The binder, a nanobody, covered a largely hydrophobic patch on a response regulator from Calditrichota, formed by helices, a neighboring strand and loops, and edged with lysines. Every structure and outcome here was computed, and no affinity was measured.

Target sequence: MSKVNMAKILIIDDVEVARNTMKRMLERKGHTILEAENGKKGIKIVEQEDLNLVITDIIMPDMEGIETIRKLVKMKPGLPIIAVTASTDSPYLQMALKFGAVCGLFKPFKQAELLNVVEKALNHK

Starting nanobody, numbered sequentially rather than by an antibody scheme: QVQLVESGGGLVQAGGSLRLSCAASGFTGEIVSMHWYRQAPGKEREWVAAIYSVGGSTHYADSVKGRFTISRDNAKNTVYLQMNSLKPEDTAVYYCNVRVLEGELYIKSYWGQGTQVTVSA

Here is the predicted structure of the unmutated complex.
Amino acid sequence: MSKVNMAKILIIDDVEVARNTMKRMLERKGHTILEAENGKKGIKIVEQEDLNLVITDIIMPDMEGIETIRKLVKMKPGLPIIAVTASTDSPYLQMALKFGAVCGLFKPFKQAELLNVVEKALNHK
Amino acid sequence: QVQLVESGGGLVQAGGSLRLSCAASGFTGEIVSMHWYRQAPGKEREWVAAIYSVGGSTHYADSVKGRFTISRDNAKNTVYLQMNSLKPEDTAVYYCNVRVLEGELYIKSYWGQGTQVTVSA
């Protein structure tokens, strides 16, 4: 039987509090969480690890999250990507979806919203 | 109503070629990507190839790289999969998957009913 309950998930976000919040929420459901503080470090982890999902903020200092999504799609075309942003950045989220993210999520979010989006993304196949 | 019309499947000898087509209509949003998946008997559905509307980029599963080519006709909203050098391992039902931006936050997936590809030794 499928064991999607125990997914390996990469969180890319330059804000430590946001990463820790998401990490705690997802670890409580049995997921293994890897972290990167920017897109460049996230790309390196994707090269080295077999991941089931990437959650990335789309506004980051070193590499825009949109460009990170484009690179991830080229590297791992079947890897689902969730794009996260503040509500005031709505046009960027639609752009992220056009470049290959499968779901979007606005900050701030409740645990139920994060878990629902993660489940949708993991079952996107 | 969204409709996906698949065609081009059939029986072919190993080493042969087939071209699959999938025409999409009735959608209300912007098509962002078009994909092919396949499912062999007793196995899970697996992703095969994708083409994205922005930039026209194409992507392939390792098992088909160099043998399959995905393309699309934007005017007809039709995606194609040219399958060359076919192997018995390519035998599967091939599904068209069209992804549409139908709101602010979600990509909606639409699936065809599938077309059988059978590759004989």

In the starting model, CDR1 met target K98, CDR2 covered target V73, K74, P77 and K98 to G100, and CDR3 ran along the helix bearing target L93 and L97 and the adjacent strand. Each mutant was compared with the baseline, the best design up to that point.

The binder with Y52->L/I107->V was predicted to bind far less avidly than the baseline. Y52 in CDR2 had rested on target V73, F99 and G100, and I107 in CDR3 on target L97 and V102. Both substitutions trimmed hydrophobic side chains, but the mutant had no reliable pose to show which mattered.

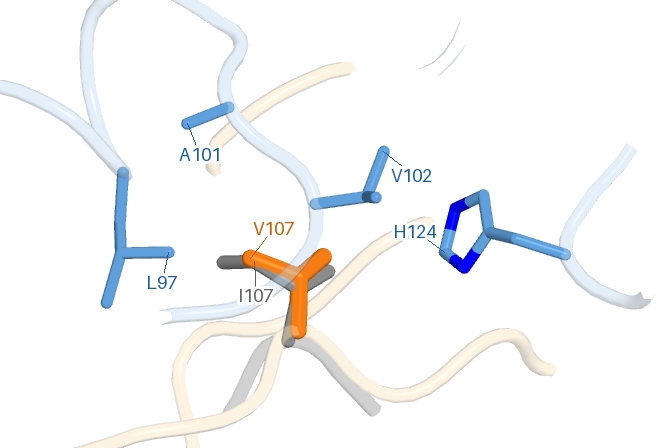
I107->V near target L97 and V102, with the old side chain gray, the new one orange and target residues blue. These views use one predicted model apiece and draw its polar contacts as dashes; only those that persist from model to model count as bonds in the text.

The predicted consequence of E104->P/L105->Y was weakened binding. In CDR3, E104 had only grazed the target, while L105 lay against target L93 and F106 and made a backbone hydrogen bond with target G104. No convincing pose emerged. Proline may have distorted the loop, or tyrosine may have been too bulky.

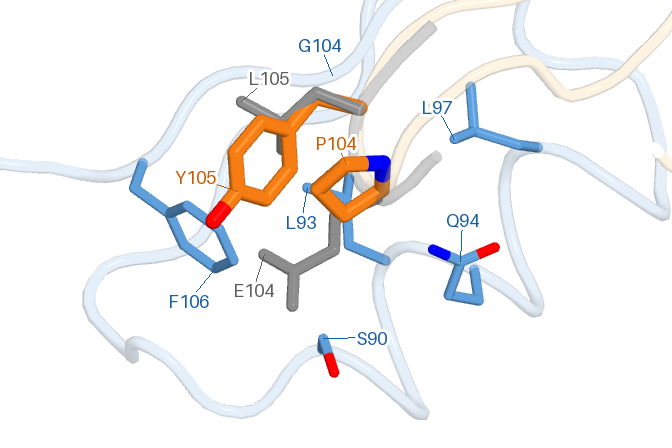
E104->P/L105->Y near target L93, Q94, G104 and F106.

For E30->K/R99->T, the computation gave much weaker binding. E30 in CDR1 had formed a salt bridge with target K98, and R99 in CDR3 a hydrogen bond with target H124. The mutant could not be placed confidently, though putting a lysine opposite a lysine plausibly turned attraction into repulsion.

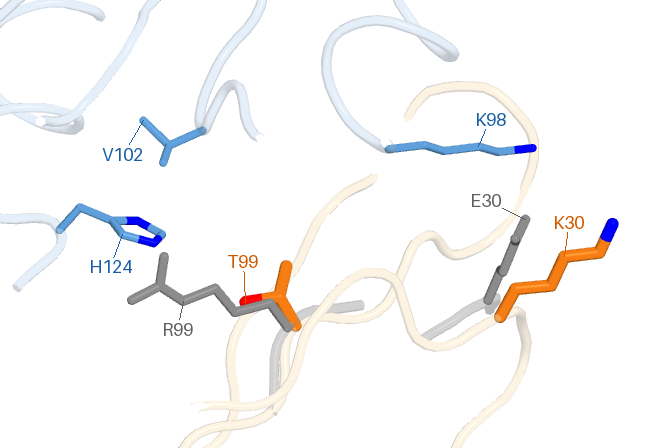
E30->K/R99->T, laid onto the earlier design's pose, near target K98 and H124.

Frankly, the Y52->M/H59->V mutant looked like a step backward in the model. H59 in CDR2 had touched target V73, K74 and P77 and hydrogen-bonded to the V73 backbone, which a valine side chain cannot do. Methionine, meanwhile, lacked the flat ring of Y52. The pose was uncertain, and either loss could have been responsible.

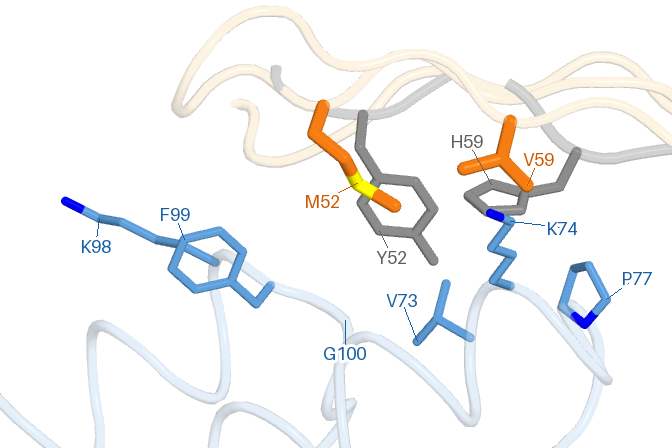
Y52->M/H59->V near target V73, K74, P77 and F99.

When V54->I/S109->Y went into the binder, predicted affinity rose. I54 in CDR2 kept valine's contacts with target K98 and F99. In CDR3, S109 had scarcely reached target H124, whereas Y109 packed against both it and target V102, although binder R99 stopped packing on H124. The added nonpolar surface probably helped, and this mutant became the baseline.

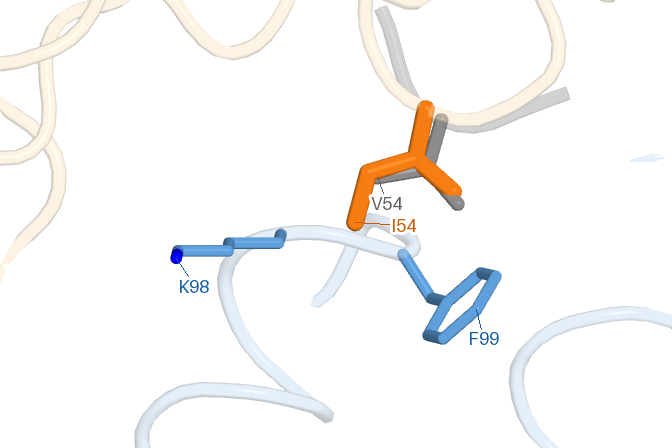
V54->I beside target K98 and F99.

The binder with L101->F/Y106->K was expected to bind far less avidly than this baseline. In CDR3, L101 had sat on target L97 and K98, and Y106 on target C103 and K120. No dependable pose remained. Phenylalanine may have fitted the leucine's site poorly, and the new lysine would have brought positive charge toward K120.

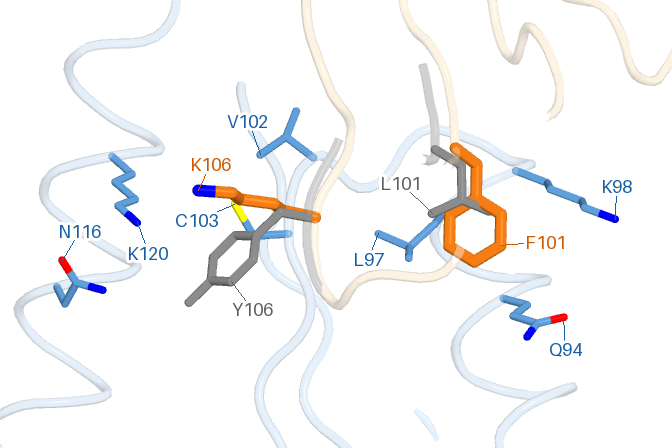
L101->F/Y106->K near target L97, K98, C103 and K120.

The modelled consequence of Y106->S/Y109->Q was sharply weakened binding, again without a trustworthy pose. Rings that had covered target C103 and K120, and target V102 and H124, gave way to smaller polar groups, which presumably buried less of that surface.

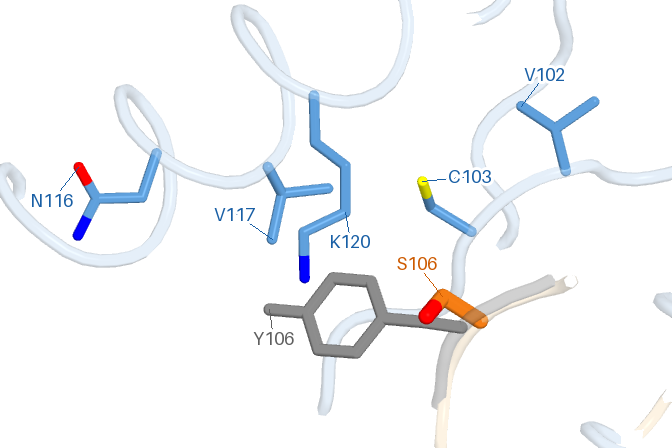
Y106->S near target V102, C103 and K120.

For E104->D/Y109->L, computed binding was essentially unaltered, and the baseline stayed. Binder E104 had touched target F106 and made a backbone hydrogen bond to target Q94, while D104 only brushed target Q94 and L97. L109 kept target H124 but not V102. Elsewhere, binder Y106 gained contact with H124, and binder Y52 lost target G100. Leucine apparently offered enough nonpolar bulk to stand in for tyrosine.

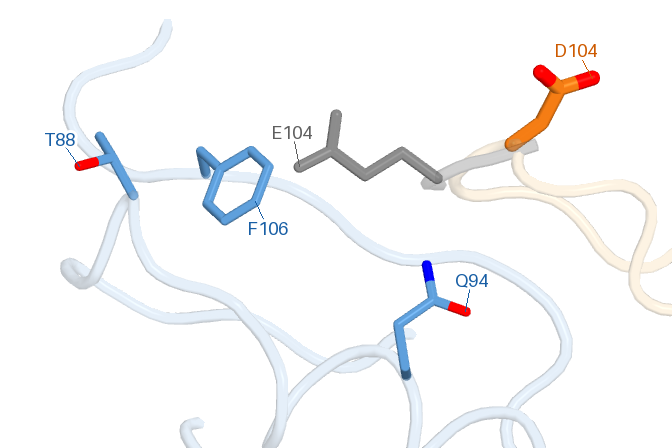
E104->D near target Q94 and F106.

The Y52->Q/I54->Y mutant looked like a long step backward in the prediction. These neighbors in CDR2 had shared target F99, with Y52 also on target V73 and G100 and I54 on target K98. No credible pose was found. Moving the ring from one position to the other may have left a gap at 52 and crowding at 54.

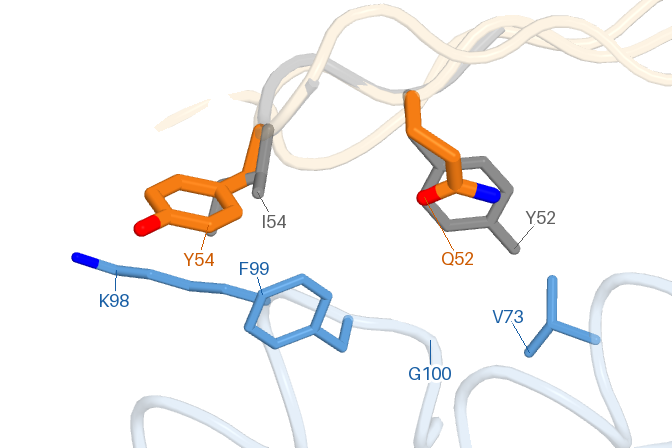
Y52->Q/I54->Y near target V73, K98, F99 and G100.

With Y52->W/G103->S in the binder, predicted affinity fell steeply and the pose became unreliable. Tryptophan may have been too large for tyrosine's seat on target V73, F99 and G100. Alternatively, G103 in CDR3, which had only skimmed target Q94, may have supplied a backbone shape that serine adopts less readily.

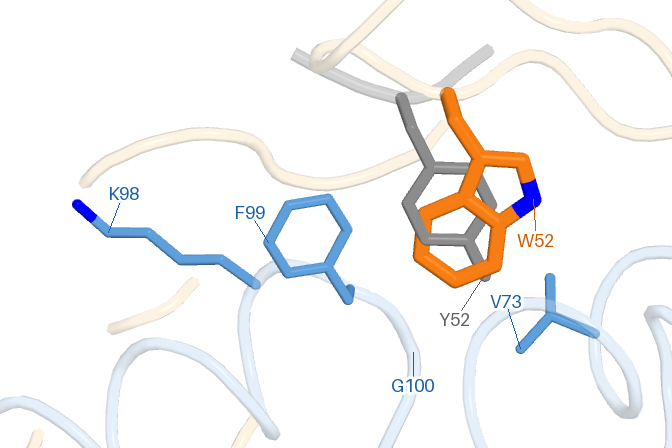
Y52->W near target V73, F99 and G100.

The binder with I107->V/Y109->F was predicted to bind more avidly, and it became the baseline. V107 retained isoleucine's packing on target L97 and V102 and its backbone hydrogen bond with V102. F109 covered target V102 and H124 as tyrosine had, so the hydroxyl seemed dispensable. The unchanged contacts did not explain the gain. Valine's success here did, however, point to Y52->L as the likelier problem in the first mutant.

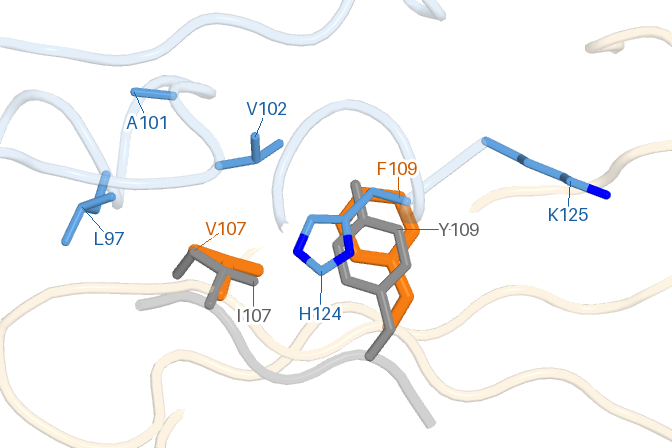
I107->V/Y109->F near target L97, V102 and H124.

The expected consequence of L101->Q/F109->S was greatly weakened binding. Q101 gained a hydrogen bond to target Q94 and kept L97, but lost leucine's contact with target K98. S109 left target V102 and barely reached H124 and K125. The new polar bond evidently did not repay the lost packing.

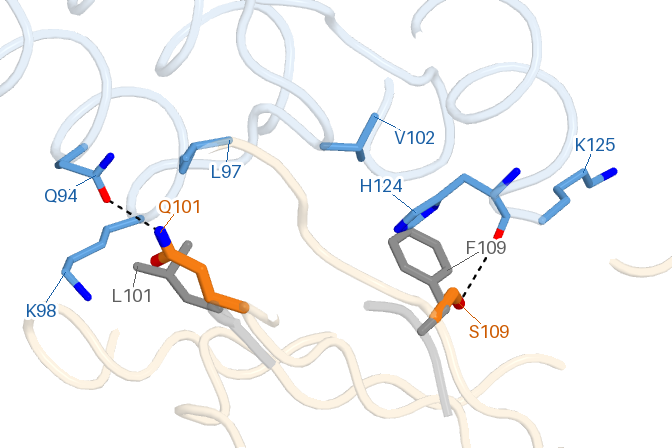
L101->Q/F109->S near target Q94, L97, K98, V102 and H124.

For G29->Q/L105->T, the computation gave tighter binding, and both substitutions entered the baseline. Position 29 in CDR1 had no consistent contact before or after. T105, like leucine, packed on target L93, G104 and F106 and kept the backbone hydrogen bond with G104. Threonine favors extended backbones and might have steadied that pairing, but the contacts did not show where the gain arose.

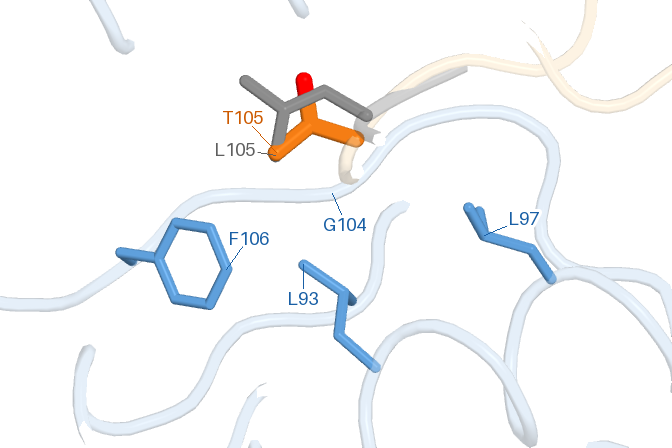
L105->T near target L93, G104 and F106.

The L101->N/Y106->H mutant looked like a major setback in the model. N101 hydrogen-bonded to target Q94 but gave up packing on L97 and K98, and H106 held target C103 but not K120. Binder Y52 also lost target F99, and binder T105 its packing on target G104. Smaller, more polar side chains seemed to loosen the fit beyond their own positions.

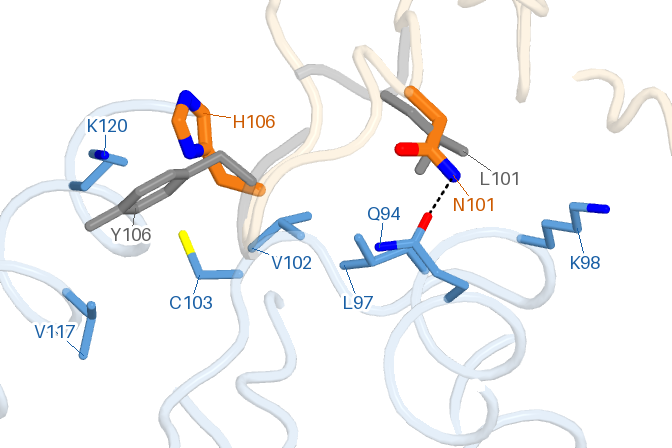
L101->N/Y106->H near target Q94, L97, K98, C103 and K120.

When E104->Q/F109->H went into the binder, predicted affinity dropped a long way. Q104 touched target F106 as glutamate had, while H109 kept target H124 but lost V102. Leucine had lost V102 too without a net penalty, so that alone was an unlikely cause. Histidine's polarity or the missing negative charge at 104 may have mattered more.

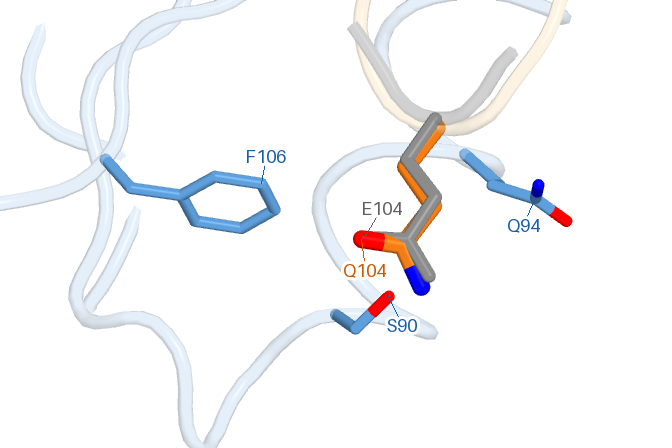
E104->Q near target S90, Q94 and F106.

The best design overall carried G29->Q/V54->I/L105->T/I107->V/S109->F. It had a confidently modelled interface and was predicted to bind far better than the start.

Final sequence: QVQLVESGGGLVQAGGSLRLSCAASGFTQEIVSMHWYRQAPGKEREWVAAIYSIGGSTHYADSVKGRFTISRDNAKNTVYLQMNSLKPEDTAVYYCNVRVLEGETYVKFYWGQGTQVTVSA

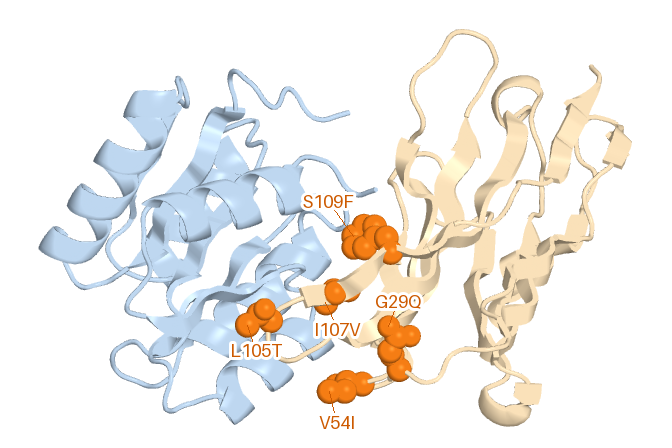
The whole final complex, with the target pale blue, the binder pale orange and side chains that differ from the start as orange spheres.

Because substitutions always came in pairs, the preferences at single positions remained inferences. The predictions favored nonpolar cover over the target's central patch: binder Y52 and I54 on target F99, binder L101 and V107 on target L97, and a sizeable hydrophobe at 109, phenylalanine in the best design, against target V102 and H124. They also favored compact T105 and V107, backbone-paired with target G104 and V102, and keeping binder Y106 on target C103 and K120, E30 opposite target K98, and H59 beside target P77. The changes to avoid were any of the tested replacements of binder Y52, L101 or Y106, polar side chains at 109, lysines facing the target's lysines, and trading hydrophobic packing for a hydrogen bond to target Q94.